# Designing a minibinder against a DUF2442 domain

The binder covers a surface made of short strands and loops, where acidic side chains surround a tryptophan and two histidines, along with the target's C-terminal tail. The target is a DUF2442 domain-containing protein from the FCB group.

Target sequence: MDNGEIREALLRGYDKVRWLDEAKRLECHRPSILDIRFDESHMHVYLDDDRGISVPLRWYPRLYFGSPEDRADWELWCHESEDVYDVIAWETLDEHIRLESLLAGRASRESVTSIRRWLKGERLYEVYDE

Starting binder, 63 residues: ERIRILIEKDDDGNFYAFIKDGKKLPVEKLDDNTVRVTVDDSGRVVTVRANFEDRPIIVVIID

In silico complex, binder last:
């Protein structure tokens, strides 16, 4: 396949993708999280619409002070609807991050006081069964 | 048998409760730091107290 044929094939592929992207933007679409990876300084979140989001670990003190093993031990919850996995949960770290917050660029809203108590091993809620 | 309930206080002071599959649970605000949650279809209710100003999202574990 010569250079001109390659260019035309690429343009046909782009035209299809451009049309599909426009149709999807006209629908109310909520992506799900597929996978989460970590490096030394960042969490990388991968979505089912082919986007990736990278956020600094220091924005989420429970992740930042957690071990690599505890950070890797995540699970997904649903919030918007039962088939949309848009919450990341770390039971061991007791941390939960909504995809909406990641997309909005919001860091943890937990106070320094709350983090200090957690680091000391204090339980931060009381529950009473009626 | 263990139930994990996410409880969130939004910026307007309203409370929301849900479980892992996204099922919303009835929640009653008793005050800014105290909520009552109906945890299943049997009508079982728990009261949860926490400083939601210091931590607006918590997960409560119920046996």
């Amino acid at each position: 396949m010569d250079n001109g044929e390659i260019r035309e094939a690429l343009l046909r592929g782009y035209d299809k993708v451009r049309w599909l992207d426009e149709a999807k933007r006209l629908e109310c679409h909520r992506p799900s999280i597929l996978d989460i990876r970590f490096d030394e300084s960042h969490m990388h979140v991968y979505l089912d619409d082919d986007r990736g989001i990278s956020v600094p670990l220091r924005w989420y003190p429970r992740l930042y002070f957690g071990s690599p093993e505890d950070r890797a031990d995540w699970e997904l919850w649903c919030h918007e609807s039962e088939d949309v996995y848009d919450v990341i949960a770390w039971e061991t770290l007791d941390e939960h991050i909504r995809l909406e917050s990641l997309l909005a660029g919001r860091a943890s809203r937990e106070s320094v006081t709350s983090i200090r108590r957690w680091l000391k091993g204090e339980r931060l809620y009381e529950v009473y069964d009626e | 048998e263990r139930i994990r309930i996410l409880i969130e206080k939004d910026d307007d002071g309203n409370f929301y409760a849900f479980i892992k599959d996204g099922k919303k649970l009835p929640v009653e605000k008793l005050d800014d730091n105290t909520v009552r949650v109906t945890v299943d279809d049997s009508g079982r209710v728990v009261t949860v107290r926490a400083n939601f100003e210091d931590r607006p999202i918590i997960v409560v574990i119920i046996d």

All structures here are modelled, so every effect on binding is a prediction, not a measurement.

## Trial 1

Problem: Binder Arg2 pairs with target Glu91, Arg4 with Glu75 and Glu91, and Val46 touches Val127 and Asp129. With p.Arg2Lys + p.Arg4Phe + p.Val46Phe, is binding tightened or loosened?

Solution: Loosened, by the look of the model. Both phenylalanines find target contacts, but the salt bridges to both glutamates vanish, a plausible cost.

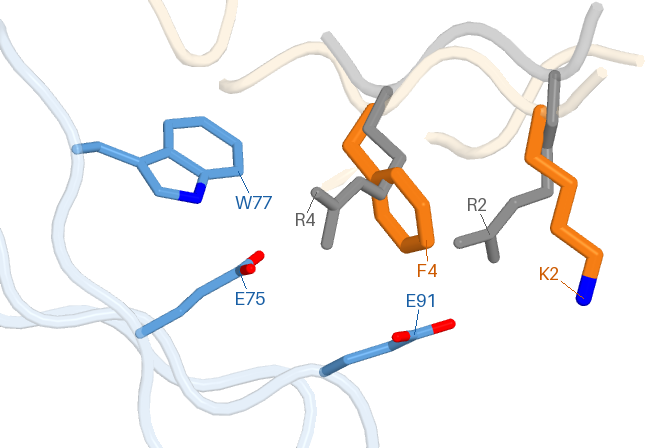
Changes p.Arg4Phe and p.Arg2Lys near target Glu75, Trp77 and Glu91, with old side chains gray, new ones orange and target residues blue. Here and below, any dashes link polar atoms that lie close in one sampled model; the discussion ignores those that don't recur across predictions.

## Trial 2

Problem: Binder Lys20 engages target Glu75, Trp77 and Cys78, while Thr47 hydrogen-bonds to Tyr128 and Glu130, and Ile61 to Tyr125. Does p.Lys20Leu + p.Thr47Trp + p.Ile61Phe compromise recognition?

Solution: Yes, predicted recognition suffers badly. Trp47 keeps its bonds, but Leu20 retains only target Trp77 and Phe61 loses steady contact. Those lost polar links may be responsible.

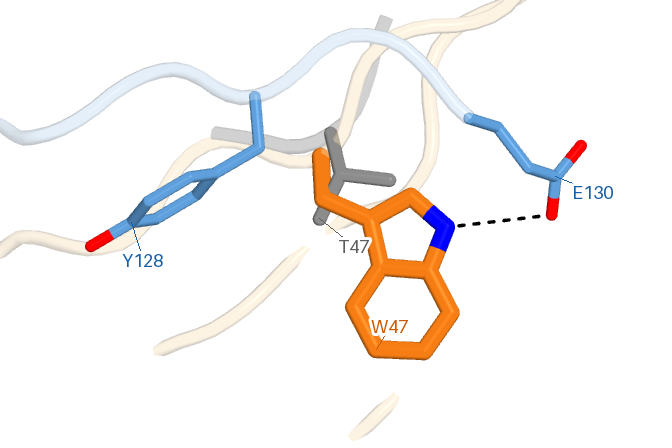
Change p.Thr47Trp beside target Tyr128 and Glu130.

## Trial 3

Problem: Binder Arg36 forms a salt bridge with target Glu130. Would p.Arg36Tyr likely compromise the binder's hold?

Solution: Unlikely; the predicted hold stays about the same. Tyr36 makes no steady contact, suggesting that this bridge to the target's last residue contributes little.

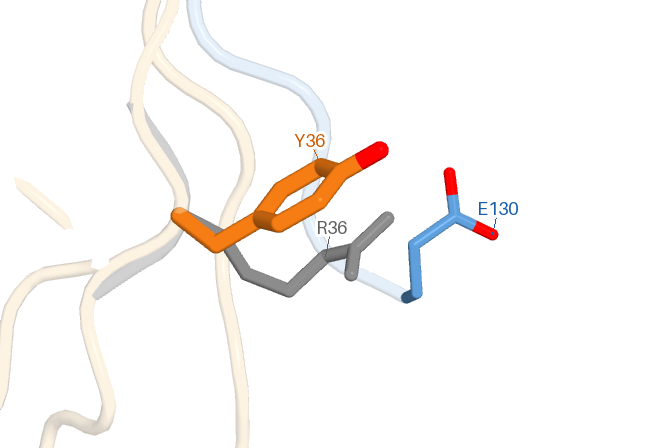
Change p.Arg36Tyr near target Glu130.

## Trial 4

Problem: Binder Asp11 pairs with target Arg109, Arg44 pairs with Asp129, and Val60 rests on Tyr125 and Val127. Does p.Asp11Glu + p.Arg44Lys + p.Val60Trp confer improved recognition?

Solution: No, predicted recognition worsens. Glu11 pairs with target Arg106 instead, Lys44 only grazes Asp129, and Trp60 reaches Trp77 and Asp94. Its bulk may disturb the strand, as binder Val59 and Ile61 both lose contacts.

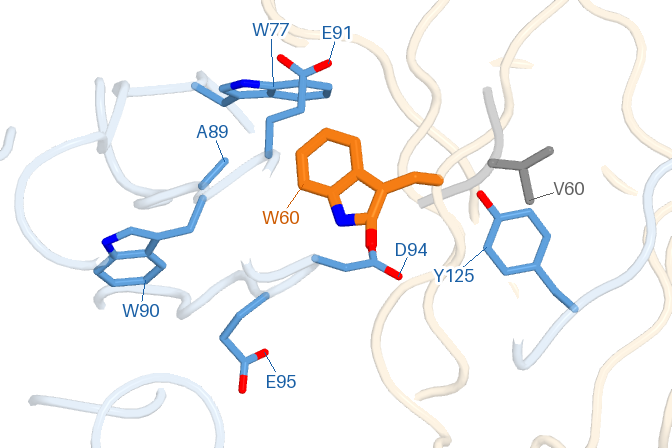
Change p.Val60Trp with target residues including Trp77, Asp94 and Tyr125.

## Trial 5

Problem: Binder Val60, in the last strand, lies against target Tyr125 and Val127. With p.Val60Ile, is binding tightened or loosened?

Solution: Seemingly neither, in the model. Isoleucine keeps both contacts, so an extra methyl group appears to fit without adding much.

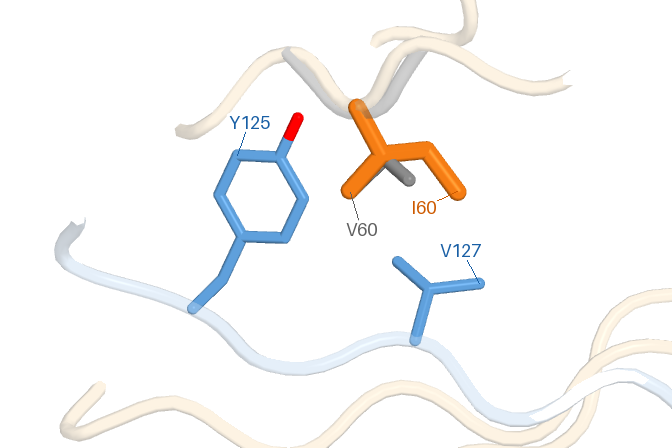
Change p.Val60Ile beside target Tyr125 and Val127.

## Trial 6

Problem: Binder Leu6 sits against target Trp77 and His96, Asp21 grazes Cys78 and Glu82, and Val60 meets Tyr125 and Val127. Does p.Leu6Glu + p.Asp21Glu + p.Val60Ile compromise recognition?

Solution: Yes, severely, by prediction. Glu6 hydrogen-bonds to target His96 but leaves Trp77, while Glu21 remains peripheral. Since p.Val60Ile alone is neutral, the likeliest cause is a charge replacing greasy packing at position 6.

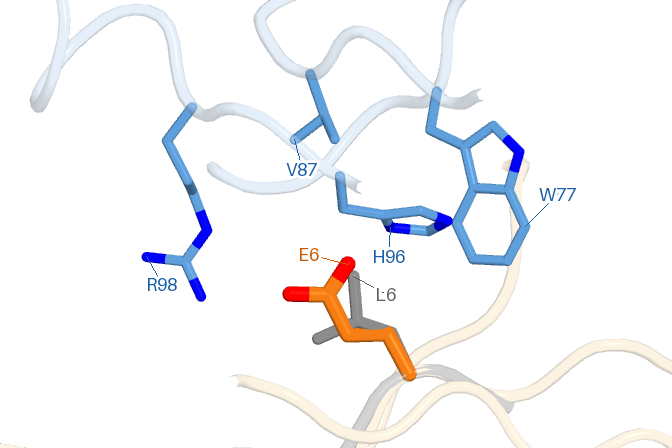
Change p.Leu6Glu among target Trp77, Val87, His96 and Arg98.

## Trial 7

Problem: Binder Arg4 bridges target Glu75 and Glu91, Asp54 hydrogen-bonds to Ser111, and Pro56 touches Arg109. Would p.Arg4Glu + p.Asp54Ile + p.Pro56Val likely compromise the hold?

Solution: Yes, the predicted hold is far weaker. Glu4 faces the target's two glutamates, Ile54 gives up the Ser111 bonds, and Val56 moves to Arg98. Charge repulsion and a shifted loop could both contribute.

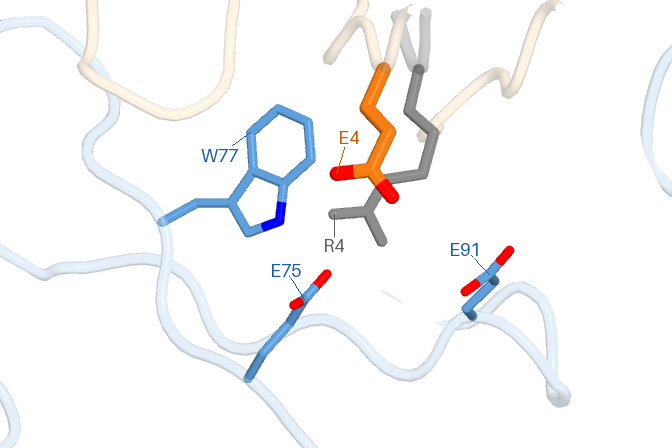
Change p.Arg4Glu near target Glu75, Trp77 and Glu91.

## Trial 8

Problem: Binder Arg2 pairs with target Glu91, while Leu6 and Phe18 cover Trp77 and touch His96 and His79, respectively. Does p.Arg2Ala + p.Leu6Phe + p.Phe18Lys confer improved recognition?

Solution: No, predicted recognition falls sharply. Phe6 touches all three target rings, but Lys18 leaves Trp77, keeping to His79, and Ala2 forms no bridge. Those losses may outweigh the added contact.

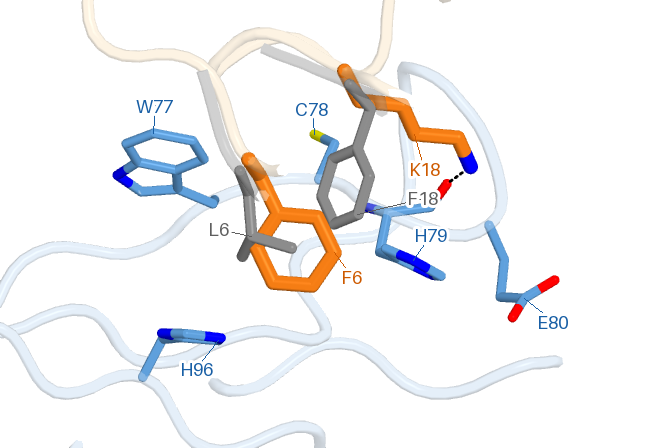
Changes p.Phe18Lys and p.Leu6Phe around target Trp77, His79 and His96.

## Trial 9

Problem: Binder Asp21, in a loop, only brushes target Cys78 and Glu82. With p.Asp21Pro, is binding tightened or loosened?

Solution: Greatly loosened, by the look of the model. Binder Lys20 loses its backbone bond to target Cys78, and Phe18 slips off Trp77. Proline's rigid backbone probably distorts the loop that positions them.

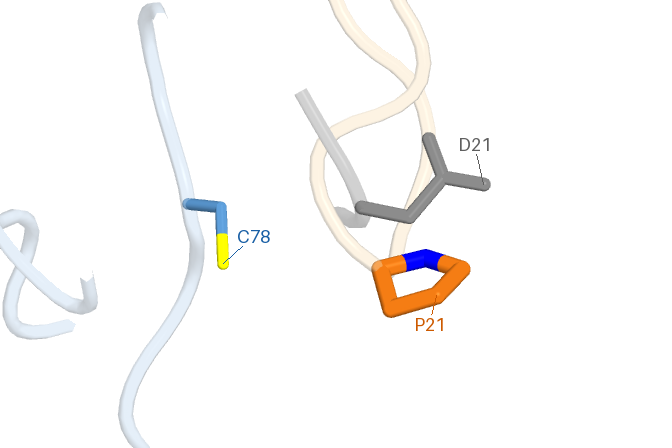
Change p.Asp21Pro near target Cys78.

## Trial 10

Problem: Binder Thr47 bonds backbone to backbone with target Tyr128 and also hydrogen-bonds to Glu130. Does p.Thr47Ile compromise recognition?

Solution: No, predicted recognition improves, and this design replaces the starting one as the running best. Ile47 keeps the backbone bond and packs against target Tyr128 and Glu130, while binder Val48 reaches Val127. Closer packing along the tail may explain the gain.

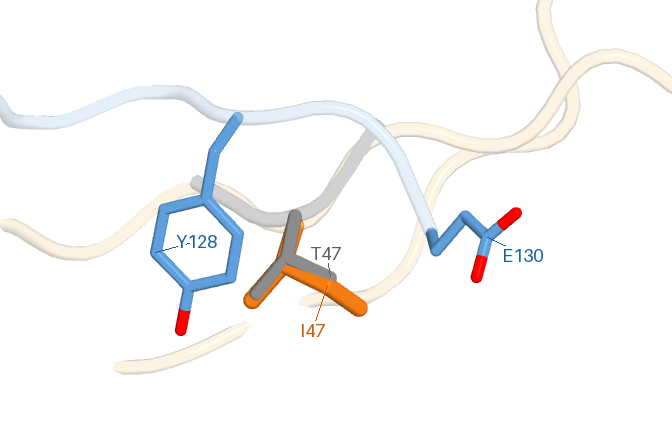
Change p.Thr47Ile beside target Tyr128 and Glu130.

## Trial 11

Problem: Binder Asp11 pairs with target Arg109, Gly22 skims Cys78 and His79, and Val59 contacts Trp77 and His96. Would p.Asp11Gln + p.Gly22Lys + p.Val59Thr likely compromise the hold?

Solution: Yes, the model expects a weaker hold. Gln11 loses the salt bridge, Lys22 finds no steady partner, and Thr59 trades target Trp77 for hydrogen bonds to Asp94 and His96. Any of these could contribute.

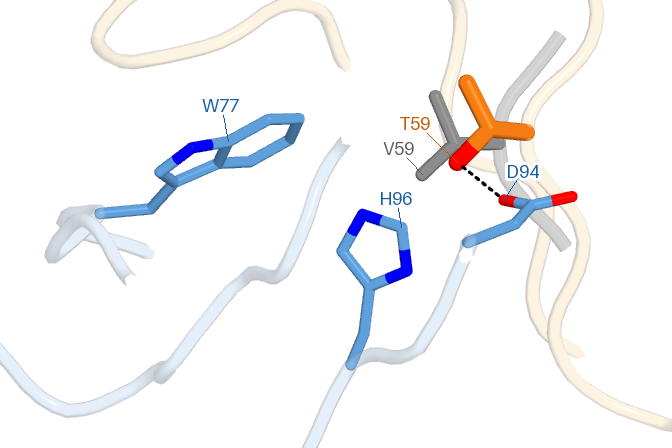
Change p.Val59Thr among target Trp77, Asp94 and His96.

## Trial 12

Problem: Binder Arg55 forms salt bridges with target Asp94 and Glu110, though it lies near the like-charged Arg62. Does p.Arg55Asn confer improved recognition?

Solution: No, predicted recognition worsens. Short, neutral Asn55 merely touches target Glu110. The two bridges apparently outweigh any repulsion.

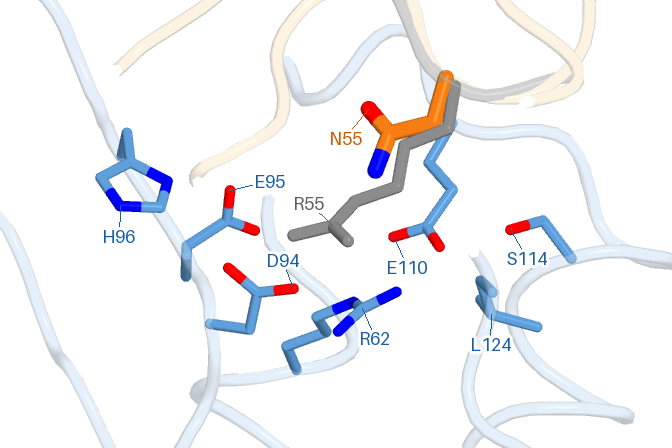
Change p.Arg55Asn with target residues including Arg62, Asp94 and Glu110.

## Trial 13

Problem: Binder Ile57 grazes target His96, Ile58 rests on Tyr125, and Val59 contacts Trp77 and His96. With p.Ile57Tyr + p.Ile58Gly + p.Val59Leu, is binding tightened or loosened?

Solution: Tightened, the model suggests, and all three changes join Ile47 in the running best. Tyr57 hydrogen-bonds to target Glu95 and lies against His96, while Gly58 leaves Tyr125. Leu59 keeps Trp77, reaches Glu91 and bonds to Asp94 through its backbone. The strand may sit more snugly, though no single change can be credited.

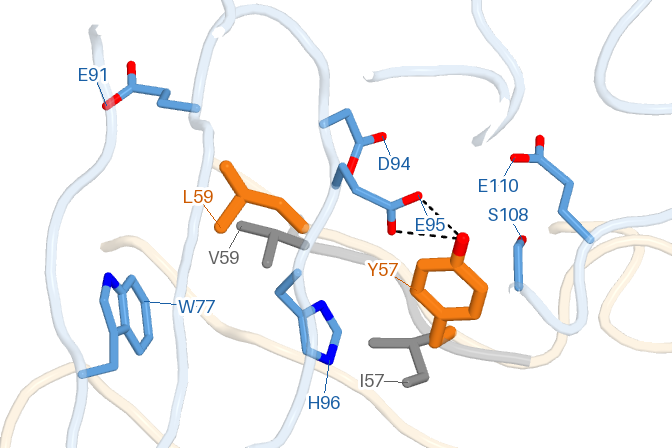
Changes p.Val59Leu and p.Ile57Tyr with target residues including Trp77, Glu91, Glu95 and His96.

## Trial 14

Problem: Binder Arg36 pairs with target Glu130, Val46 touches Val127 and Asp129, and Val60 touches Tyr125 and Val127. Does p.Arg36Tyr + p.Val46Leu + p.Val60Met compromise recognition?

Solution: No, predicted recognition is essentially unaffected. Tyr36 again loses the bridge, Leu46 keeps both partners, and Met60 retains target Tyr125. Modest hydrophobic swaps seem tolerated here.

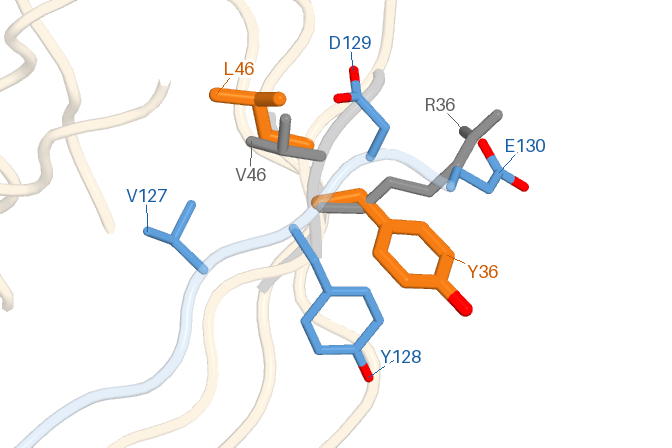
Changes p.Val46Leu and p.Arg36Tyr along target Val127, Tyr128, Asp129 and Glu130.

## Trial 15

Problem: Binder Ile47 packs against target Tyr128 and Glu130, with a backbone bond to the former. Would p.Ile47Asn likely compromise the hold?

Solution: Unlikely; the computed hold hardly shifts, and the running best keeps Ile47. Asn47 leaves target Glu130 but preserves both Tyr128 contacts. Packing on that tyrosine, which threonine lacks, may matter more than hydrophobicity itself.

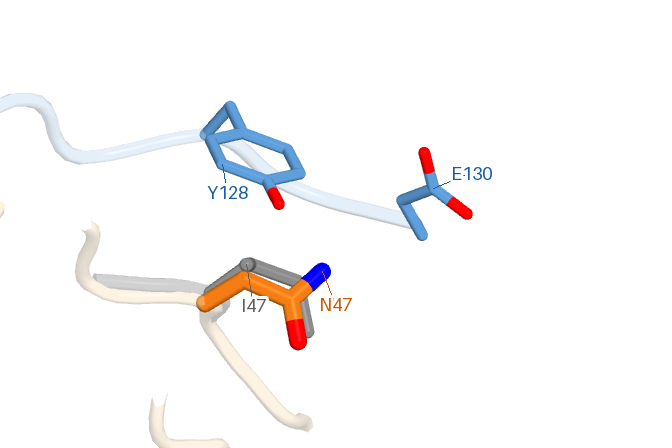
Change p.Ile47Asn beside target Tyr128 and Glu130.

## Trial 16

Problem: Binder Glu8 hydrogen-bonds to target His96 and pairs with Arg98. Does p.Glu8Leu confer improved recognition?

Solution: No, predicted recognition declines. Leu8 only skims target His79, His96 and Arg98, so this polar spot seems to prefer a carboxylate.

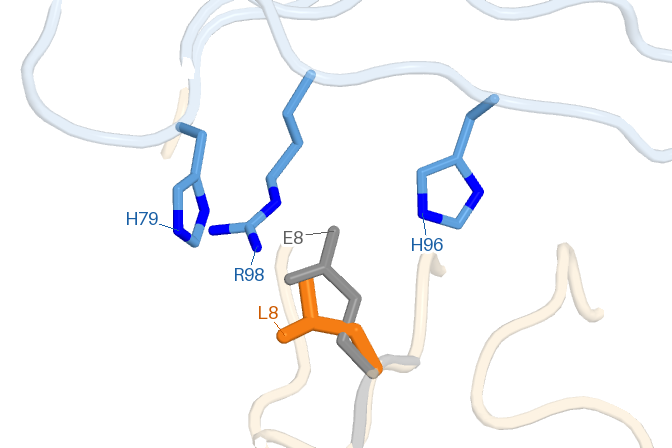
Change p.Glu8Leu near target His79, His96 and Arg98.

## What this target wants from a binder

The overall best comes from trial 13 and carries p.Thr47Ile + p.Ile57Tyr + p.Ile58Gly + p.Val59Leu. It is predicted to bind far better than the starting design, with a confidently modelled interface.

Final binder: ERIRILIEKDDDGNFYAFIKDGKKLPVEKLDDNTVRVTVDDSGRVVIVRANFEDRPYGLVIID

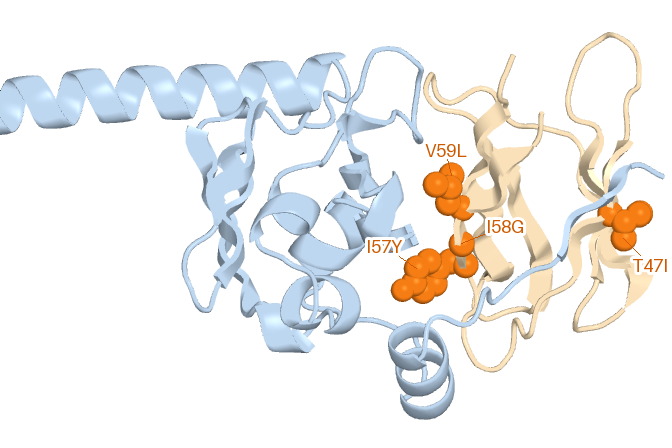
The whole final complex, with the target pale blue, the binder pale orange and side chains that differ from the start as orange spheres.

The predictions favor hydrophobic side chains at binder positions 6, 18 and 59 around target Trp77, and Tyr57 against Glu95 and His96, though this evidence comes from combined changes. They favor complementary charges nearby: binder Arg55 for target Asp94 and Glu110, Glu8 for Arg98, and probably Arg2, Arg4 and Lys20 for Glu75 and Glu91.

Along the target's tail, they favor backbone pairing, a side chain at binder position 47 that packs on Tyr128, and medium-sized hydrophobic residues at 46 and 60. Binder Arg36 appears dispensable. They weigh against proline at binder position 21 and, less certainly, against an acid at 4, charges at 6 or 18, and tryptophan at 60.